# Reshaping a minibinder for IbaG, swap by swap

The target is acid stress protein IbaG.

Target sequence: MENHEIQTVLMNALPLQEVHVSGDGSHFQVIAVGEMFDGMSRVKKQQSVYAPLMEYIADNRIHALSIKAFTPQEWARDRKLNGF

Starting minibinder: MSEEEYELDAESLEAIRVAKEWLKDMSIGARIKIAFFMLKDLQPGLTPEDEEKIYKIVIRIILEQ

Computed backbone of the complex, before any changes:
């Protein structure tokens, strides 16, 4: 599965402002930025991001996945720590 | 609990509980895989040895009903 496909799935499923995907075609890192995350626990953020991707994880098109979820305010603060 | 059990914080324990209920209709392999990814995201800076301990904890909890 390609990075832009994961980005498209997430942008279509969730009201996100930004999605950044890196990876080698089997191991992926996702940064999701959205106002929807405001007031959510980290676990709830995880559920929200993993839910649209579950079928790809289950059928091994995504072999490994890590995610980080930020509000736009948090992202403005933390982007340099993530290489942006 | 055995002395080999990795110490999970309250947030990680909640993540496992949520994953167990949320993913109960998925295959056992998929439940373990997704729960493992969730815990790794909560536990930055893990050594390969710590990841193995977490993986075993996830398997144990997912198989317990």
């Amino acid at each position: 599965m390609e990075n832009h496909e994961i980005q498209t799935v997430l942008m279509n499923a969730l009201p996100l402002q930004e999605v950044h995907v890196s990876g080698d075609g089997s191991h992926f890192q996702v940064i999701a930025v959205g106002e929807m995350f405001d007031g959510m626990s980290r676990v709830k953020k995880q559920q929200s991001v993993y839910a649209p991707l579950m079928e790809y994880i289950a059928d091994n098109r995504i072999h490994a996945l890590s995610i980080k979820a930020f509000t736009p305010q948090e992202w403005a603060r933390d982007r340099k720590l993530n290489g942006f | 609990m055995s002395e080999e059990e990795y110490e999970l914080d309250a947030e990680s324990l909640e993540a496992i509980r949520v994953a167990k209920e949320w993913l109960k209709d998925m295959s056992i392999g998929a439940r373990i895989k997704i729960a493992f990814f969730m815990l790794k995201d909560l536990q930055p800076g893990l050594t390969p040895e710590d990841e193995e301990k977490i993986y075993k904890i996830v398997i144990r909890i997912i198989l317990e009903q």

All structures and binding changes here are computational predictions, not measurements.

## 1. I34->M/L42->A

Say we build I34->M/L42->A into the binder: is a gain, a loss or no real change in binding predicted? A loss. On the binder's second helix, M34 keeps isoleucine's contacts with target M54 and I57 and adds Y50. But where L42 rests against target R42 and Q46, the small alanine only grazes R42, which may outweigh the added contact. The starting design remains the parent sequence, the one each variant is made from and compared with.

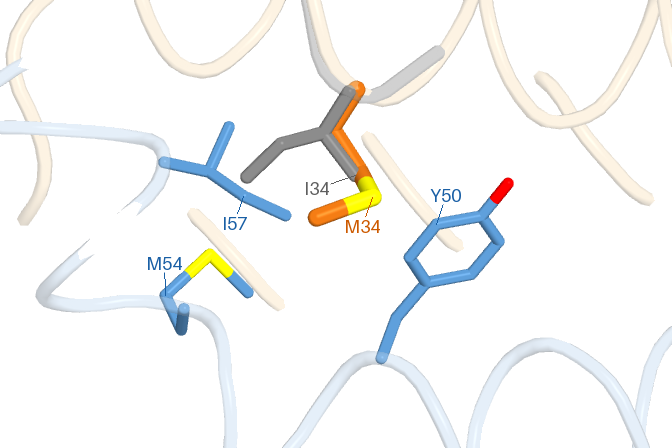
The I34->M swap, with the old side chain in gray, the new one in orange, and target Y50, M54 and I57 in blue. Here and below, any dashes link polar atoms that lie close in one sampled model; the description keeps to bonds found in a majority of the models.

## 2. F37->Y/L42->N

Is the F37->Y/L42->N variant predicted to bind more strongly than the parent sequence, or more weakly? More weakly. In the second helix, tyrosine at 37 gains a hydrogen bond to the backbone of target H63 but gives up phenylalanine's contact with L65. Binder N42 still meets target R42 but misses Q46. The new polar bond may not repay the lost packing.

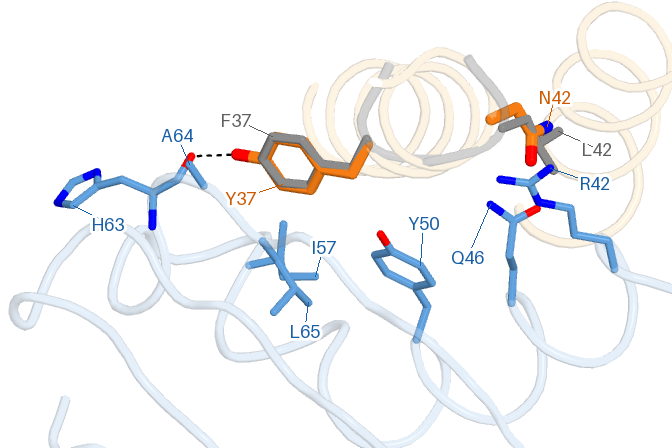
F37->Y/L42->N among target R42, Q46, Y50, H63 and L65.

## 3. W22->S/D41->Y

Up, down or flat: predicted binding after W22->S/D41->Y? Down. W22, on the binder's first helix, spreads across target Q47, Y50, A51 and M54. D41, on the second, hydrogen-bonds to target Y50 and the I67 backbone. The variant cannot be placed reliably, but serine is probably too small to replace the tryptophan, and tyrosine may be too bulky for the aspartate's spot.

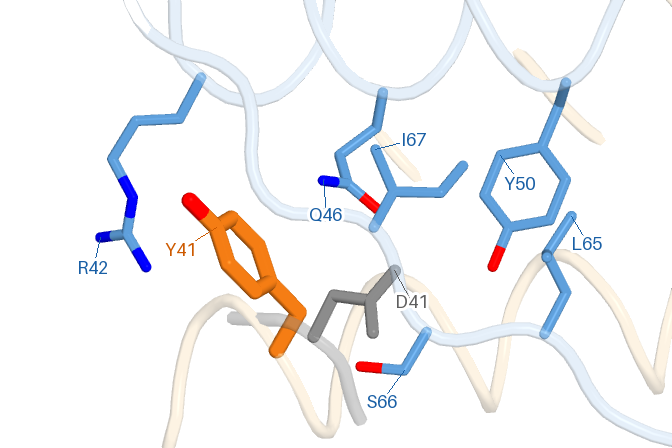
D41->Y beside target Q46, Y50, S66 and I67.

## 4. K33->F/M38->H

Suppose we introduce K33->F/M38->H: should we expect a gain, a loss or no real change? A large loss. In the parent's second helix, K33 hydrogen-bonds to target N60 and the backbones of I57 and I62, while M38 lies against target Q46 and Y50. Both flexible chains become rigid rings that may fit poorly, though no dependable structure emerges to show which matters more.

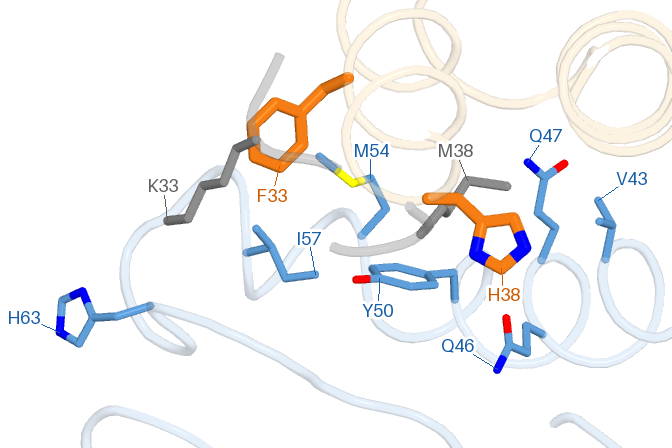
K33->F/M38->H with target Q46, Y50, I57 and H63.

## 5. A15->N/I34->Y

Which better describes the prediction for A15->N/I34->Y, a stronger binder or a weaker one? A weaker one. In the first helix, A15 sits against target V43, which asparagine hardly reaches. Binder Y34 picks up target Y50 and keeps M54 but loses I57. Binder V18 and W22 also part from target V43 and Y50 respectively, suggesting that the larger side chains disturb their neighbors' fit.

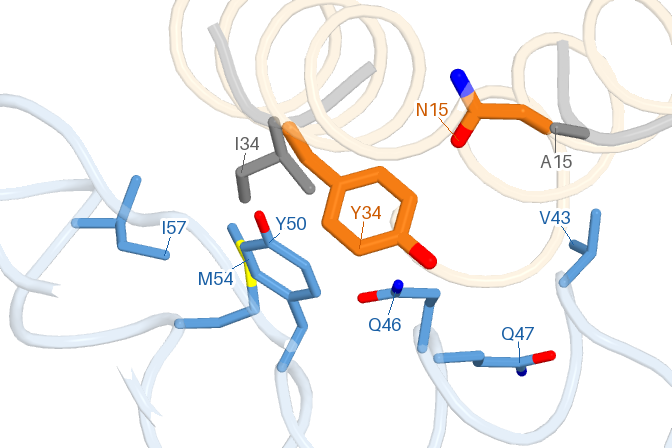
A15->N/I34->Y near target V43, Y50, M54 and I57.

## 6. V18->P/K33->A

Does modelled binding go up, go down or stay flat with V18->P/K33->A? It goes down. Binder V18 normally contacts target V43 and Q47, and proline, lacking a backbone NH, could distort the first helix there. Alanine also removes the side-chain hydrogen bonds of binder K33. The variant's placement is uncertain, so neither explanation is established.

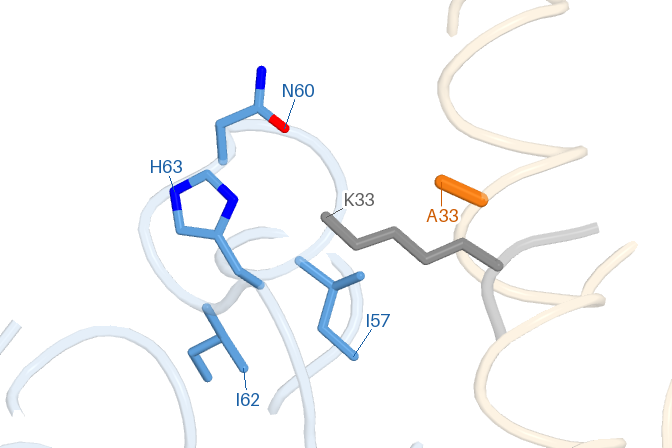
K33->A facing target I57, N60, I62 and H63.

## 7. M38->T/D41->L

Say we make M38->T/D41->L: gain, loss or no real change in computed binding? A large loss, with no trustworthy bound arrangement. Threonine probably lacks methionine's reach toward target Q46 and Y50. Leucine resembles aspartate in shape, but its side chain cannot hydrogen-bond to target Y50 or the I67 backbone, which could leave those polar groups without a partner.

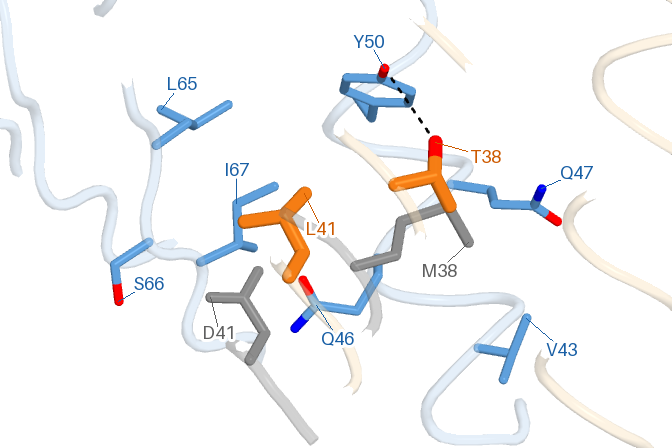
M38->T/D41->L alongside target Q46, Y50, S66 and I67.

## 8. F37->N/D41->T

Should F37->N/D41->T be a stronger or a weaker binder than the parent sequence? Weaker, by prediction. Binder F37 nestles among target Y50, I57, A64 and L65, a largely hydrophobic patch that asparagine only skims. Binder T41 touches target Q46 but makes none of aspartate's hydrogen bonds. Either loss could contribute.

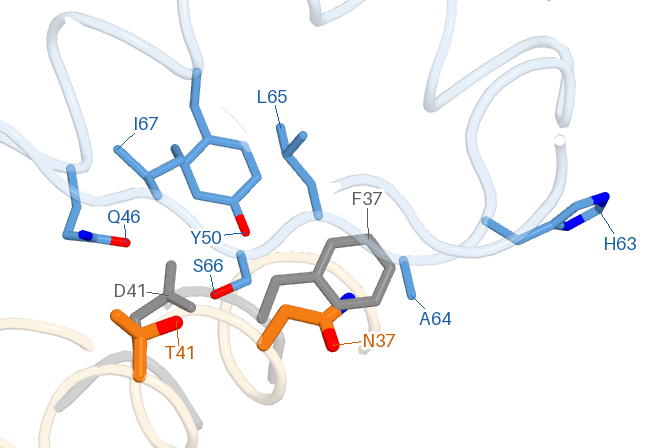
F37->N/D41->T with target Q46, Y50, A64, L65 and I67.

## 9. E11->A/L23->V

Up, down or flat: expected binding after E11->A/L23->V? Down. Both swaps fall in the first helix. Alanine erases the salt bridge between binder E11 and target R42, whereas valine preserves leucine's contact with target M54. The missing charge pair is a plausible cause, although the swaps are not tested separately.

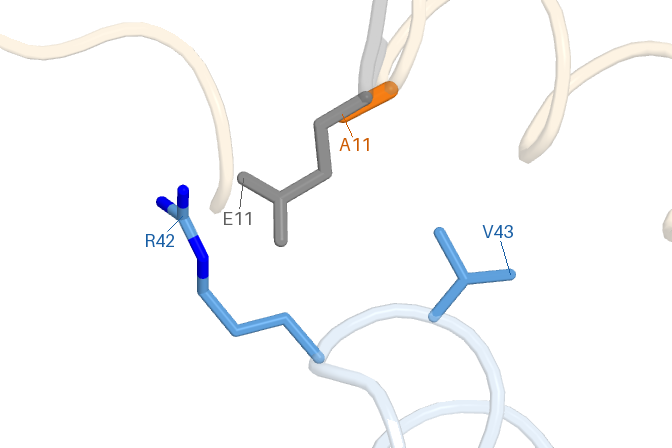
E11->A next to target R42 and V43.

## 10. A15->T/D41->P

If we put A15->T/D41->P into the binder, is the prediction a gain, a loss or no real change? A loss. Threonine, like alanine, contacts target V43. Proline retains the hydrogen bond from the binder backbone to target R42, but drops aspartate's interactions with target Y50, S66 and I67. It may also strain the second helix.

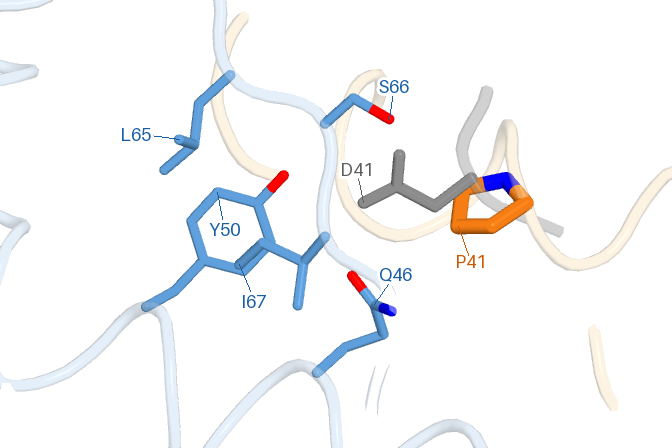
D41->P near target Y50, S66 and I67.

## 11. E11->W/M38->F

Is E11->W/M38->F modelled as a stronger binder or a weaker one? A weaker one. Binder F38 covers more of the target than methionine, adding V43 and Q47 to Q46 and Y50. However, tryptophan at 11 forfeits the salt bridge and merely brushes target R42 and V43, and binder F37 slips off target L65. Extra hydrophobic contact in one place apparently does not offset these losses.

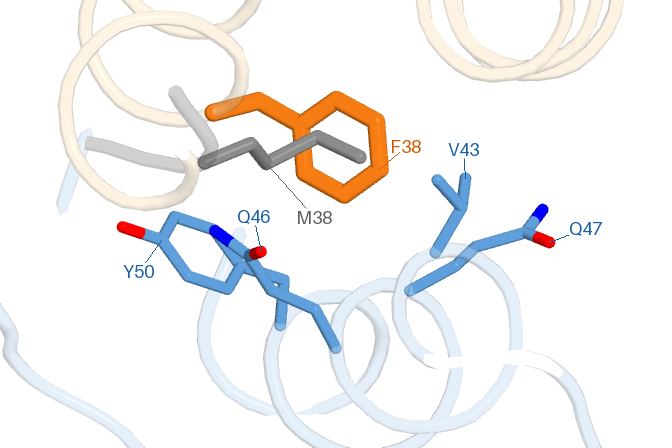
M38->F against target V43, Q46, Q47 and Y50.

## 12. A30->Y/I34->R

Does A30->Y/I34->R send predicted binding up or down, or leave it flat? Down. These second-helix positions give up packing on target A58 and M54 and form hydrogen bonds: Y30 to target N60 and the I57 backbone, R34 to the target's H63 backbone. The binder shifts, and its E11 loses the salt bridge to target R42. The new bonds seem to come at the expense of the overall fit.

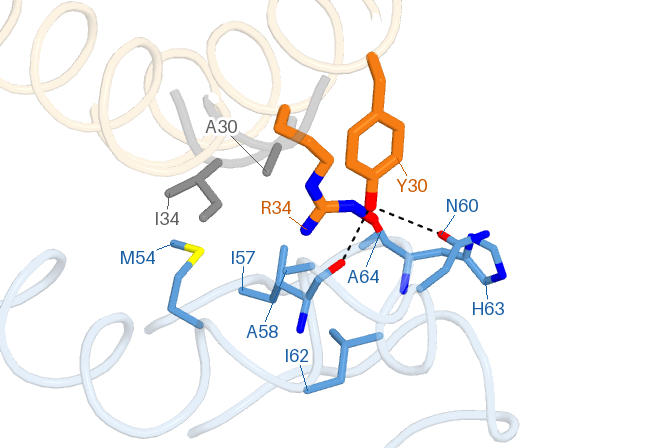
A30->Y/I34->R among target M54, I57, A58, N60 and H63.

## 13. M26->Y/A30->I

Say we engineer M26->Y/A30->I: gain, loss or no real change in predicted binding? A large gain, and this variant becomes the parent sequence. From the loop between the binder's first two helices, Y26 keeps methionine's contact with target M54 and extends to A58. Binder I30 only skims target M54, I57 and A58, where alanine sat against A58.

The aromatic ring may cover this hydrophobic patch better, but neither swap is isolated, and the contacts do not fully explain so large a change. Binder K33 even loses its hydrogen bonds to target I57, N60 and I62, so those appear dispensable.

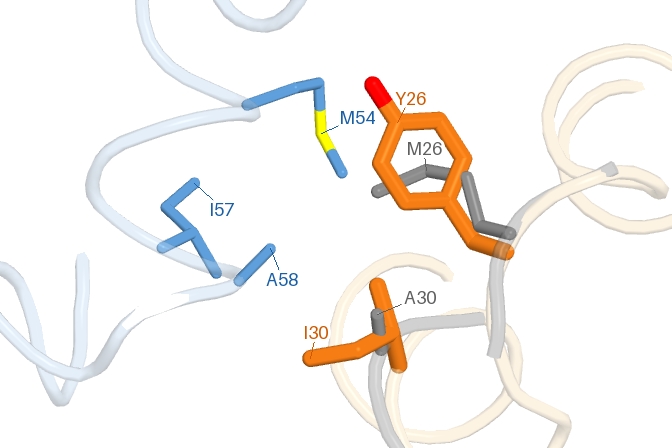
M26->Y/A30->I beside target M54, I57 and A58.

## 14. F37->W/D41->N

Against the new parent sequence, is F37->W/D41->N predicted to be a stronger binder or a weaker one? A stronger binder, and both swaps carry forward. In the parent as now modelled, F37 contacts only target A64, whereas tryptophan spans Y50, I57, H63, A64 and L65. Binder N41 keeps aspartate's contact with target S66 and its bond to the I67 backbone, and adds hydrogen bonds to Q46 and Y50.

A larger ring plausibly fills the patch better, while an amide can both donate and accept hydrogen bonds at nearly aspartate's size. Either or both may account for the gain.

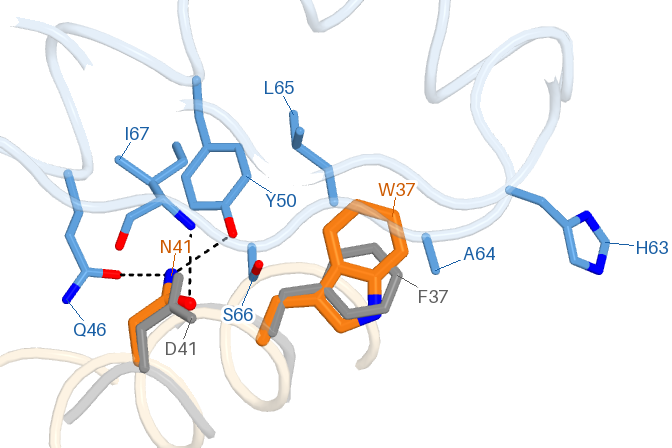
F37->W/D41->N with target Q46, Y50, H63, A64, L65 and I67.

## 15. E14->Y/M38->R

Up, down or flat: computed binding after E14->Y/M38->R? Far down. In the parent sequence, first-helix E14 leans on target V43, and M38 on target Q46 and Y50. The variant has no reliable docking arrangement. Arginine may bring an unwelcome charge into methionine's packing site, near the target's positive R42, but the tyrosine could also contribute.

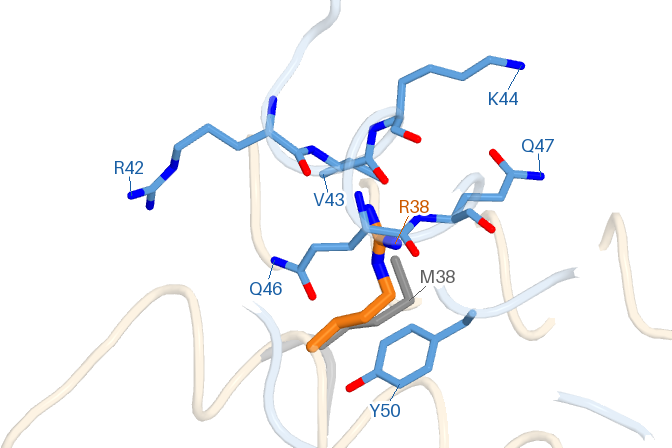
M38->R laid onto the parent's pose, with target R42, V43, K44, Q46, Q47 and Y50.

## 16. W22->L/W37->M

Suppose the binder takes W22->L/W37->M: is a gain, a loss or no real change expected? A large loss. Leucine at 22 retains only a glancing contact with target Q47, abandoning Y50, A51 and M54. Methionine at 37 holds target Y50 and A64 but misses I57, H63 and L65. Both replacements are hydrophobic, which suggests that the breadth of the rings matters at one or both sites.

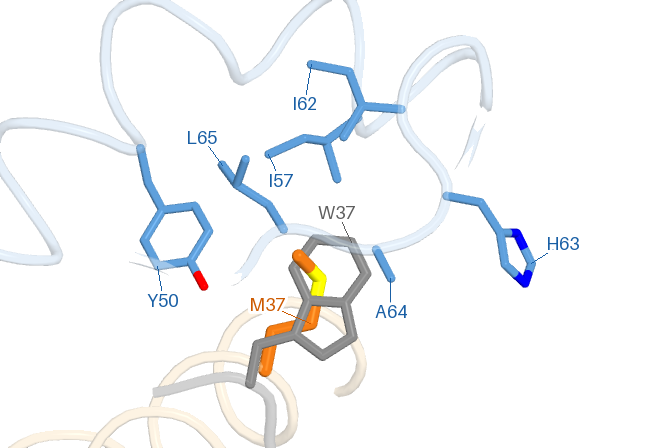
W37->M amid target Y50, I57, H63, A64 and L65.

## 17. L23->Y/I34->E

Which fits the prediction for L23->Y/I34->E, stronger than the parent sequence or weaker? Far weaker. Binder L23 and I34 both touch target M54 in the parent, and I34 also meets target Y50 and I57. Burying a carboxylate there is probably costly, and tyrosine may crowd position 23, though the predicted complex is too uncertain to confirm either.

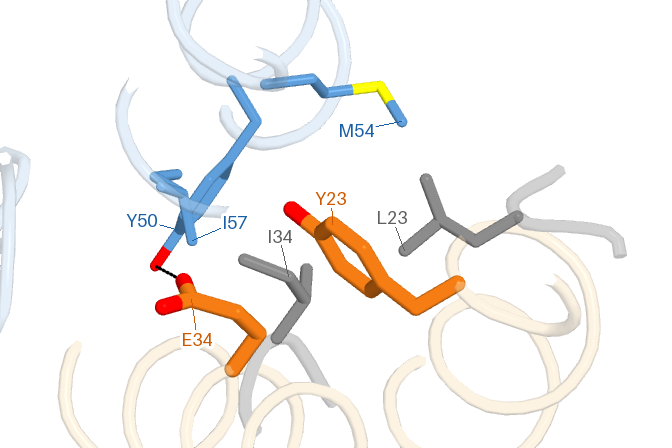
L23->Y/I34->E near target Y50, M54 and I57.

## 18. E14->D/L23->R

Is modelled binding up, down or flat after E14->D/L23->R? Sharply down. The shorter aspartate scarcely reaches target V43, and arginine trades leucine's packing on target M54 for a faint touch on A51. Farther away, binder N41 loses its hydrogen bond to target Y50. Replacing a nonpolar partner for target M54 with a charged one is a likely contributor.

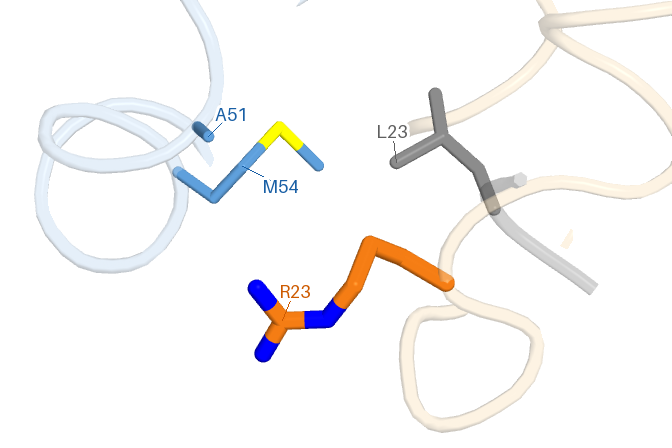
L23->R beside target A51 and M54.

## What IbaG wants from a binder

The best design is variant 14, which carries M26->Y/A30->I/F37->W/D41->N and is predicted to bind far better than the start.

Final sequence: MSEEEYELDAESLEAIRVAKEWLKDYSIGIRIKIAFWMLKNLQPGLTPEDEEKIYKIVIRIILEQ

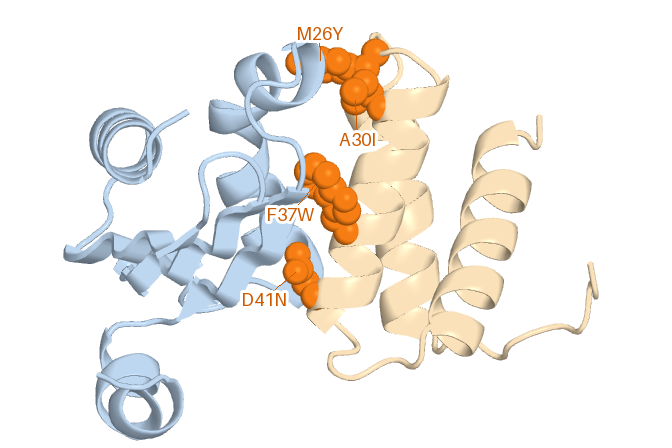
The final complex, with the target in pale blue, the binder in pale orange and the side chains changed from the start as orange spheres.

The predictions favor broad hydrophobic coverage of the target around Y50, M54 and I57, extending to A58 and the strand residues A64 and L65. Large aromatics at binder positions 22, 26 and 37 supply it, supported by nonpolar L23, I34 and M38. Binder I30 arrives together with Y26, and its own contribution is unresolved.

Beside that patch, they favor a compact hydrogen-bonding residue at binder position 41, with asparagine linking target Q46, Y50 and the I67 backbone. The best design also keeps acidic E11 and nonpolar L42 against target R42, and its E14, A15 and V18 around target V43.

The predictions disfavor variants that shrink the aromatics at binder positions 22 and 37, put charge at 23, 34 or 38, place proline in the helices, or remove the polar interactions at 11 and 41. Because every swap comes paired with another, these preferences are inferences about each position. Overall, they favor extending the hydrophobic cover while keeping the polar partners for target R42, Y50 and I67 in place.